# A nanobody against a helical surface of a DNA recombinase

A phenylalanine stood out on one helix of the target, a site-specific DNA recombinase from the Terrabacteria group. Beside it lay an aspartate and a stretch of leucines, isoleucines and valines. All structures and binding outcomes described here came from computed predictions rather than measurements.

Target sequence: MSTFAYVRVSSRDQNEDRQLIAMQEFGVPKTHIYTDKQSGKDFDRPSYQRLMRRLKPGDLLVIKSIDRLGRNYDEIIQQWREITKRKQVDIAVLDMPLLNTRQGDRDLTGVFISDLVLQILSYVAQTERENIRQRQREGIDAAKRKGVAFGRPRKPIPPDFPLLKRQWQGGSISSREAAKRLGVSQDTFLRWTREH

Starting nanobody: QVQLVESGGGLVQAGGSLRLSCAASGRTFGIVAMAWFRQAPGKEREFVAAVLTSGRTYYADSVKGRFTISRDNAKNTVFLQMNSLKPEDTAVYYCAAYLEDIPPRRFDLLLYWGQGTQVTVSS

This is the structural model for those sequences.
């Protein structure tokens, strides 16, 4: 019964040191920390694949946040199910300890938590898919109305923007917080809300 | 900002029954699960039972077959029917509610606790 950690960062992201420190402070041996660096468009995860082959029933996998398991919510669902159900490995999520499937020495609570996480992820994934389809439809309608041939590419709007726009319009978050989550300036976020 | 109020606790003879209830009030629209936990003197809080909004239920081995959890989704109320009570069931019983922050860009979950209700089973 061993404890492992998985870390995934961009090649330019200084957050790698913070994640590694958090894993060591949690008590994960350095030899049990698996790290992948995402470079450009390459989503290859060789260390994750090696980790998945090493994990055995009763082990604990530590991750910083649930998004380390995949590129989108469907992939996160697939990996969460694979780890907690098929491999019978517990997960500890440092950013959200209440998602930890190992609470005490009873695994019945872990089954409940695992199923709860899957239920919520399925809802979020469905909501995200609807927002993507609506944005694509709106983009097609706008292009047809104007008959525009696009010149130089503009900065692509992140896939999270429609959800954050709705949250901002509903008053759940400020424009500053929405911009921060998107990694853009407040002015860029507000410009995007007017154009899209 | 969910408030949970438990009721139905009390003193009961071994072999008897009690029905606990827990009403959630406030911003309840995001509740995705409700659960019961218990804590006996000198012990850690332990899981008893839970129910998802889908209706799926979960029980600790020590209570399976004796306790039944149920939920009235329209009123955000959860119940715990406790039958064949034993002295070892003596504890403070806490209601818990799990809430998602809808609609989230990132996965987000909150946990709220009630103040607890005492159950005492005499031999």
């Amino acid at each position: 019964m061993s404890t492992f950690a998985y870390v995934r960062v961009s090649s330019r992201d200084q957050n790698e040191d913070r994640q590694l420190i958090a894993m060591q402070e949690f008590g994960v041996p350095k030899t049990h920390i698996y790290t992948d660096k995402q470079s450009g468009k390459d989503f290859d995860r060789p260390s994750y694949q090696r980790l998945m082959r090493r994990l055995k029933p009763g082990d604990l996998l530590v991750i910083k946040s649930i998004d380390r398991l995949g590129r989108n919510y469907d992939e996160i669902i697939q990996q969460w199910r694979e780890i907690t159900k098929r491999k019978q490995v517990d997960i500890a999520v440092l950013d959200m300890p209440l998602l930890n499937t190992r609470q005490g020495d009873r695994d019945l609570t872990g089954v409940f938590i695992s199923d709860l996480v899957l239920q919520i992820l399925s809802y979020v994934a469905q909501t995200e898919r609807e927002n993507i389809r609506q944005r694509q439809r709106e983009g097609i309608d706008a292009a047809k109305r104007k008959g525009v041939a696009f010149g130089r590419p503009r900065k692509p709007i992140p896939p999270d923007f429609p959800l954050l726009k709705r949250q901002w319009q509903g008053g759940s978050i400020s424009s500053r917080e929405a911009a921060k989550r998107l990694g853009v300036s407040q002015d860029t976020f507000l410009r995007w809300t007017r154009e899209h | 900002q969910v408030q949970l109020v438990e009721s139905g606790g009390g003193l009961v003879q071994a072999g008897g029954s009690l029905r606990l209830s827990c009403a959630a009030s406030g911003r309840t629209f995001g509740i995705v699960a409700m659960a019961w936990f218990r804590q006996a003197p000198g012990k850690e809080r332990e899981f008893v039972a839970a129910v998802l909004t889908s209706g799926r239920t979960y029980y600790a081995d020590s209570v399976k077959g004796r306790f039944t959890i149920s939920r009235d989704n329209a009123k955000n109320t959860v119940f715990l029917q406790m039958n064949s009570l034993k002295p070892e069931d003596t504890a403070v019983y806490y209601c818990a509610a799990y809430l998602e922050d809808i609609p989230p860009r990132r996965f987000d979950l909150l946990l709220y606790w009630g103040q607890g209700t005492q159950v005492t089973v005499s031999s």

Residues were numbered sequentially along each chain, without an antibody numbering scheme. The nanobody surrounded that phenylalanine, the target's Phe112, with Ala33, Ala50, Leu52, Tyr58 and Tyr98, while its CDR3 loop extended across the target's Leu98, Ile120 and Val124. Each mutant was built from and compared with the best design so far, the incumbent.

## The CDR loops along the Leu116 helix

F29S lost to the incumbent by a wide margin in predicted binding. The binder's Phe29, in CDR1, had made no steady contact with the target, yet the serine mutant could not be placed with confidence. The contacts offered no explanation, although a phenylalanine here often anchors CDR1 to the nanobody's core.

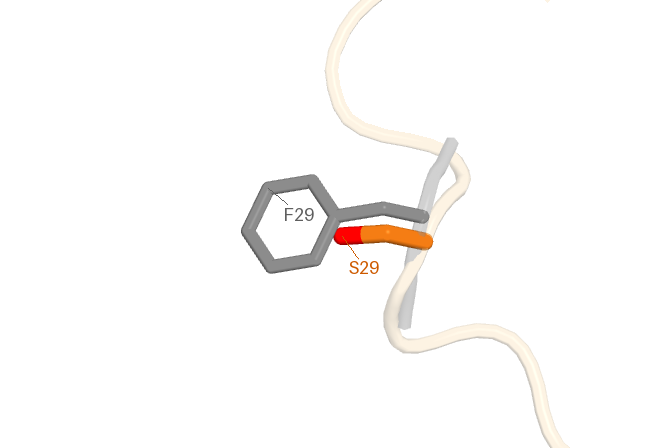
F29S overlaid on the incumbent's pose, with the old side chain gray and the new one orange; target residues, blue in the close-ups, were too distant to draw. Dashes in these pictures mark polar contacts in a single prediction; the text counts only contacts that most of the models share.

Given S54E, Y59D and Y98F, the mutant was expected to bind less well than the incumbent. In CDR2, position 54 went from grazing the target's Gln119 to resting on its Tyr123, and position 59 remained peripheral. In CDR3, Tyr98 had covered the target's Leu98, Phe112, Ile113 and Leu116, whereas Phe98 met only Ile120 in a shifted pose. The loss could not be assigned to any one mutation.

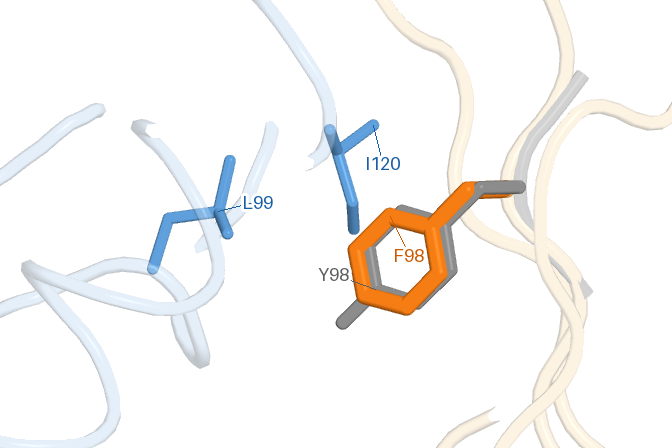
Y98F with target residues Leu99 and Ile120, the incumbent overlaid on the new pose.

With V32L, the binder was predicted to hold the target far less firmly. Its Val32, in CDR1, had spanned the target's Leu116 and Ile120. Leucine kept only Ile120, and the binder's neighbouring Ala33 also lost Leu116, suggesting that the longer side chain held the loop off the helix.

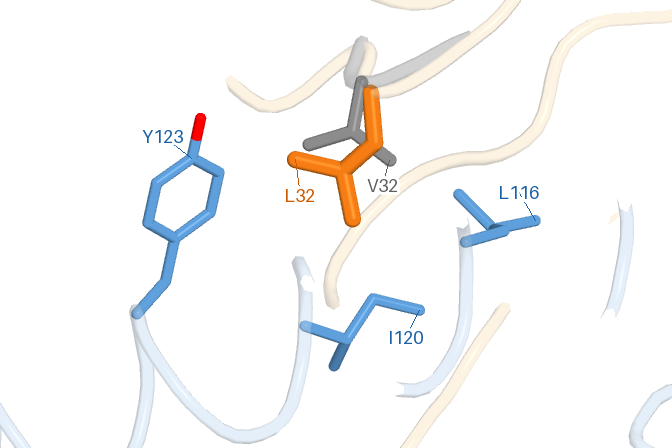
V32L with target residues Leu116, Ile120 and Tyr123, the incumbent overlaid on the new pose.

Against L52F, P103N and L111G together, the incumbent had a large predicted advantage. The binder's Leu52 had lain against the target's Phe112 and Leu116, and its Leu111 against the target's Leu98; its Pro103 had no lasting contact. No reliable pose emerged. Crowding in CDR2, lost nonpolar surface and a looser CDR3 were all plausible causes.

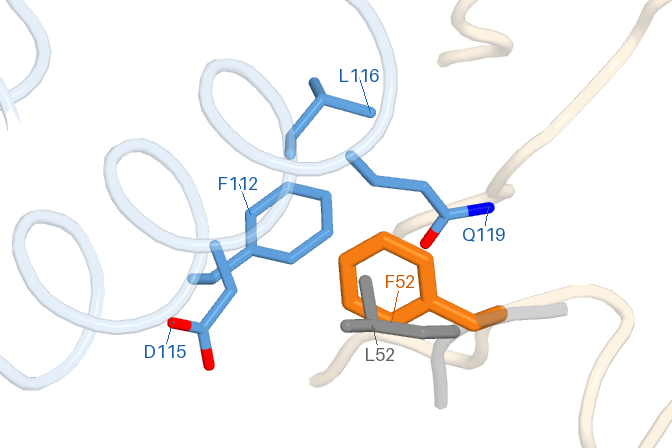
L52F with target residues Phe112, Asp115, Leu116 and Gln119.

## The nonpolar pocket and the surroundings of Phe112

Given F107Y, predicted binding fell short of the incumbent's. The binder's Phe107, in CDR3, had filled a pocket formed by the target's Ile66, Met96, Leu99, Val117, Ile120 and Leu121. Tyrosine retained only Ile120, and the pose moved. Its hydroxyl was probably costly to bury among side chains so poorly equipped for hydrogen bonding.

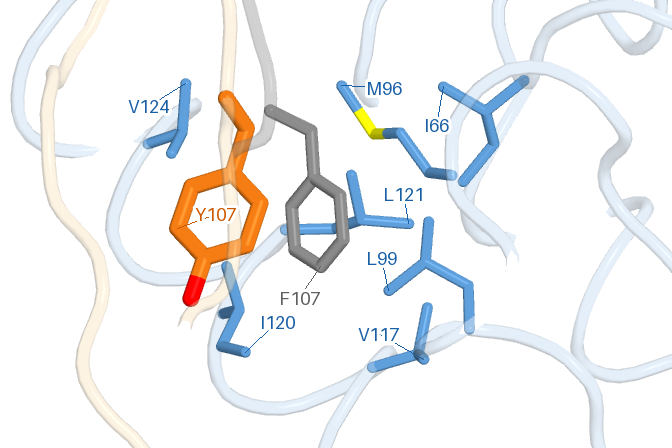
F107Y with target residues Ile66, Met96, Leu99, Val117, Ile120, Leu121 and Val124.

With Y98R, the modelled hold on the target was much weaker, and no dependable pose was found. The mutation replaced the binder's aromatic ring with a flexible, charged side chain facing the target's Leu98, Phe112, Ile113 and Leu116. That oily patch presumably offered nothing to compensate for stripping water from the charge.

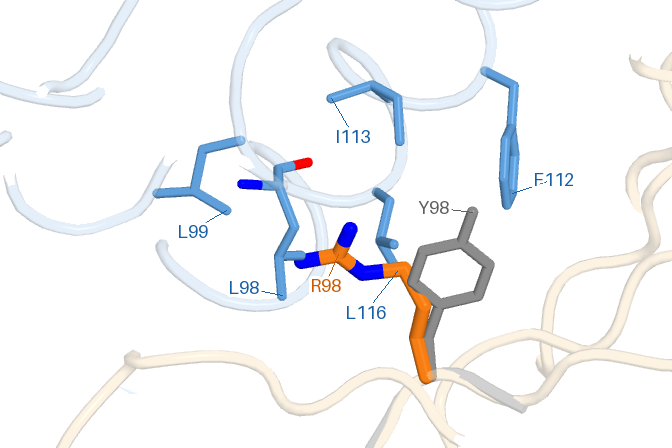
Y98R overlaid on the incumbent's pose, with target residues Leu98, Leu99, Phe112, Ile113 and Leu116.

A50Y compared very poorly with the incumbent in predicted binding. The methyl group of the binder's Ala50, in CDR2, had sat directly against the target's Phe112. With tyrosine there, the complex could not be modelled convincingly, probably because the new ring needed space that Phe112 occupied.

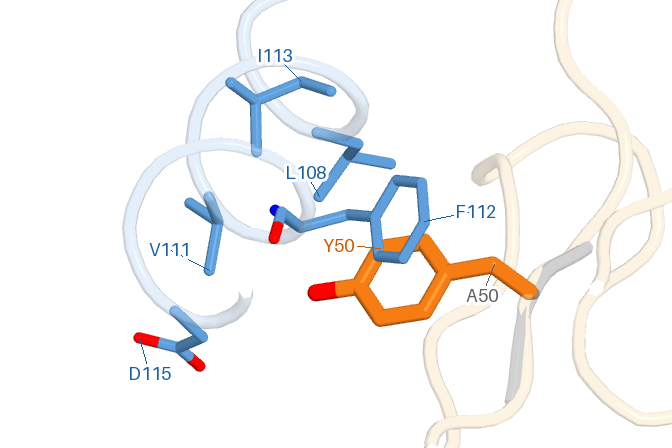
A50Y overlaid on the incumbent's pose, with target residues Leu108, Val111, Phe112, Ile113 and Asp115.

## The middle of CDR3

Given P104N, the mutant was expected to bind about as well as the incumbent. The binder's Pro104 had rested on the target's Val124, while asparagine found no steady partner. As the pose shifted, the binder's Ala33 lost the target's Leu116, but its Phe47 gained Leu108 and its Leu52 gained Asp115, perhaps balancing the losses. The incumbent stayed.

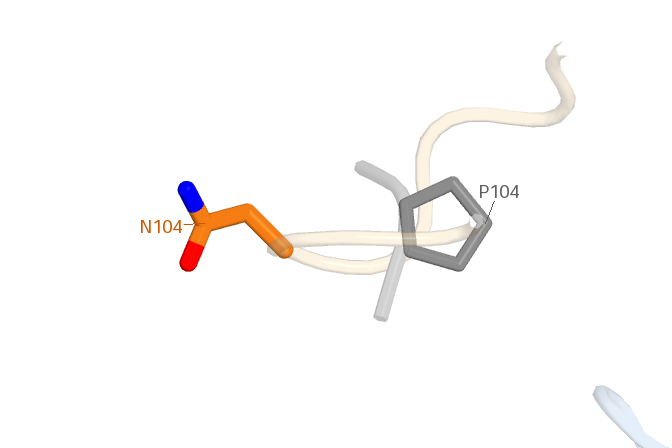
P104N, the incumbent overlaid on the new pose, with no target residue near enough to draw.

With R106E, the binder was predicted to hold the target about as firmly, and the mutation was not kept. Arginine and glutamate both merely brushed the target's Tyr73, so the sign of the charge seemed to matter little at this edge.

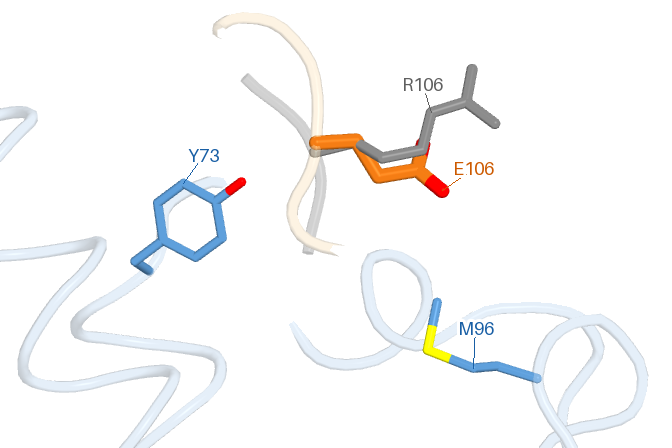
R106E with target residues Tyr73 and Met96, the incumbent overlaid on the new pose.

## CDR2 beside Asp115

Y58L left a large predicted advantage with the incumbent. The binder's Tyr58 had lain across the target's Val111, Phe112 and Asp115 and formed a hydrogen bond with the aspartate. The leucine mutant yielded no trustworthy pose, suggesting that nonpolar bulk could not replace the ring and its hydroxyl.

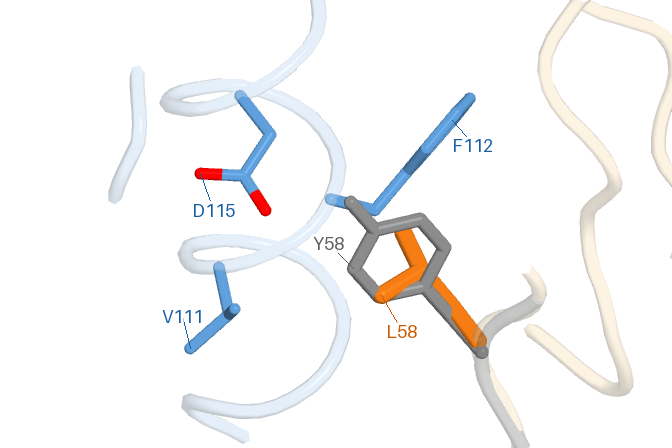
Y58L overlaid on the incumbent's pose, with target residues Val111, Phe112 and Asp115.

Given Y58P, the mutant was expected to fall far below the incumbent in binding, and its placement was again uncertain. Like leucine, proline lacked both the aromatic face and a donor for the target's Asp115. It may also have distorted the binder's strand.

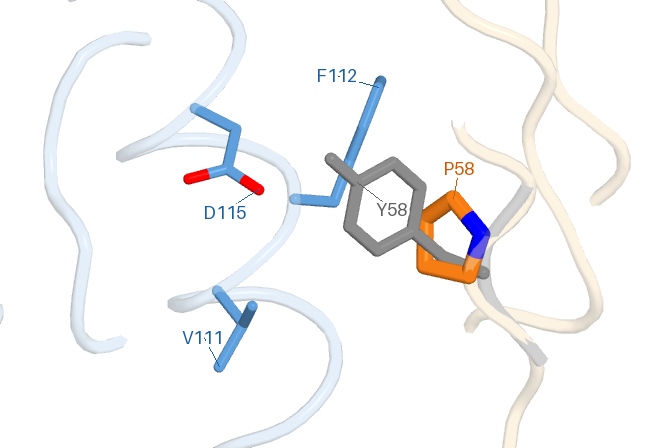
Y58P overlaid on the incumbent's pose, with target residues Val111, Phe112 and Asp115.

## CDR3 from Leu98 to Tyr123

With L110S, the binder was predicted to hold the target more firmly, and this mutant became the incumbent. Leucine and serine alike only skimmed the target's Leu98. The pose shifted, however, bringing the binder's Phe47 onto the target's Leu108 and its Leu109 onto Leu116. The benefit was probably indirect, through the way CDR3 settled.

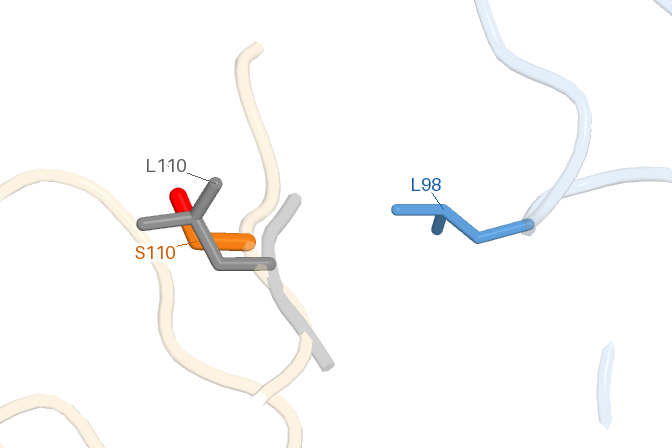
L110S with target residue Leu98.

L109V had the predicted advantage over the new incumbent and was carried forward. The binder's Leu109 had touched the target's Leu98, Leu116 and Ile120; valine exchanged Leu116 for Leu99. The binder's Val32 also reached the target's Tyr123, although its Ala33 lost Leu116 and its Phe47 lost Leu108. The shorter side chain may have seated the loop better in this sequence context.

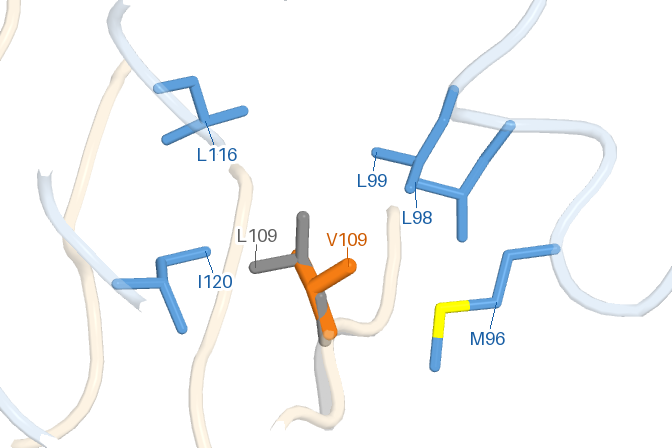
L109V with target residues Met96, Leu98, Leu99, Leu116 and Ile120.

Given R106S, the mutant was expected to bind less well than the incumbent. Both side chains only grazed the target's Tyr73 and Val124, but the pose moved, separating the binder's Val32 from Tyr123 and its Pro104 from Val124. Since glutamate had been tolerated in an earlier background, length may have mattered more than charge, though the direct contacts did not show why.

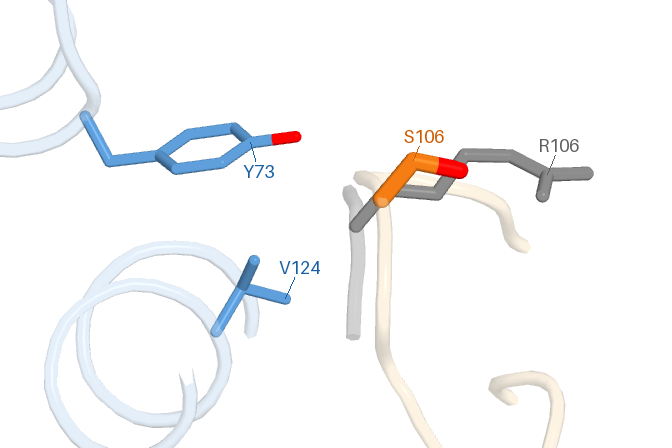
R106S with target residues Tyr73 and Val124, the incumbent overlaid on the new pose.

With G30S, E100L and V109L, the modelled hold on the target was firmer, and all three were kept. The binder's position 30 stayed out of steady contact. Its Glu100 had met the target's Tyr123, whereas Leu100 covered both Tyr123 and Ile120, a chemically sensible pairing. The restored Leu109 kept the target's Leu98 and Ile120 but gave up Leu99.

Elsewhere, the binder's Ile102 gained the target's Val124 and Thr127, and its Phe107 gained Val124. Its Tyr98 lost the target's Leu98, and its Pro104 lost Tyr123 and Val124. No single mutation could be credited with the improvement.

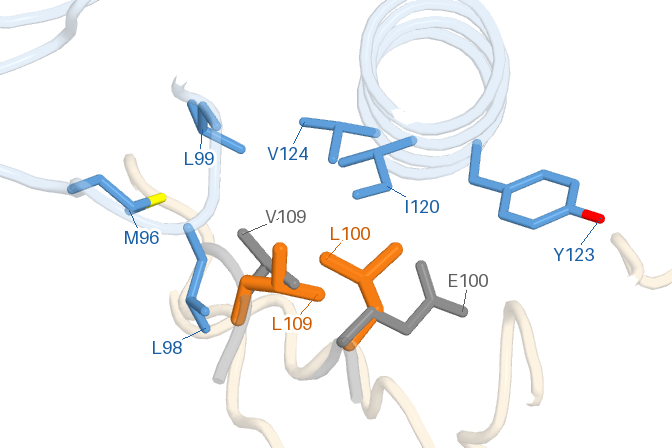
V109L and E100L with target residues Met96, Leu98, Leu99, Ile120, Tyr123 and Val124.

## The interface as a whole

That mutant was the best design overall. It differed from the start by G30S, E100L and L110S, and had a confidently modelled interface and far better predicted binding.

Final nanobody: QVQLVESGGGLVQAGGSLRLSCAASGRTFSIVAMAWFRQAPGKEREFVAAVLTSGRTYYADSVKGRFTISRDNAKNTVFLQMNSLKPEDTAVYYCAAYLLDIPPRRFDLSLYWGQGTQVTVSS

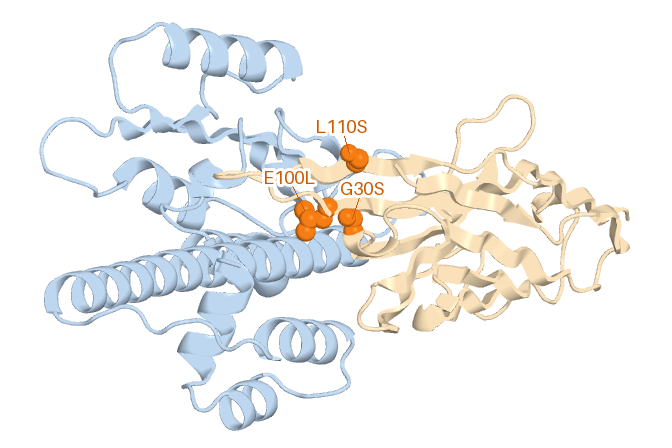
The final complex, with the target pale blue, the binder pale orange and side chains that differed from the start as orange spheres.

The predictions favored a closely fitted nonpolar core. Among binder residues, Phe107 filled the target's pocket around Ile66, Met96 and Leu121, Tyr98 and Leu52 covered Phe112 and Leu116, and the small Ala50 and Val32 left room for the helix. Aliphatic side chains at binder positions 100, 102, 109 and 111 extended this surface from the target's Leu98 to its Thr127, with either leucine or valine serving at 109.

Polar contacts lined the rim: the binder's Tyr58 and Arg56 engaged the target's Asp115, its Thr53 bonded to Gln119 and Tyr123, and its Glu46 paired with the target's Arg106. Away from the main contacts, the predictions favored phenylalanine at binder position 29 and serine at 110. They argued against added bulk at 32 or 50, a positive charge at 98, a hydroxyl on the ring at 107, serine at 106, and giving up the tyrosine at 58.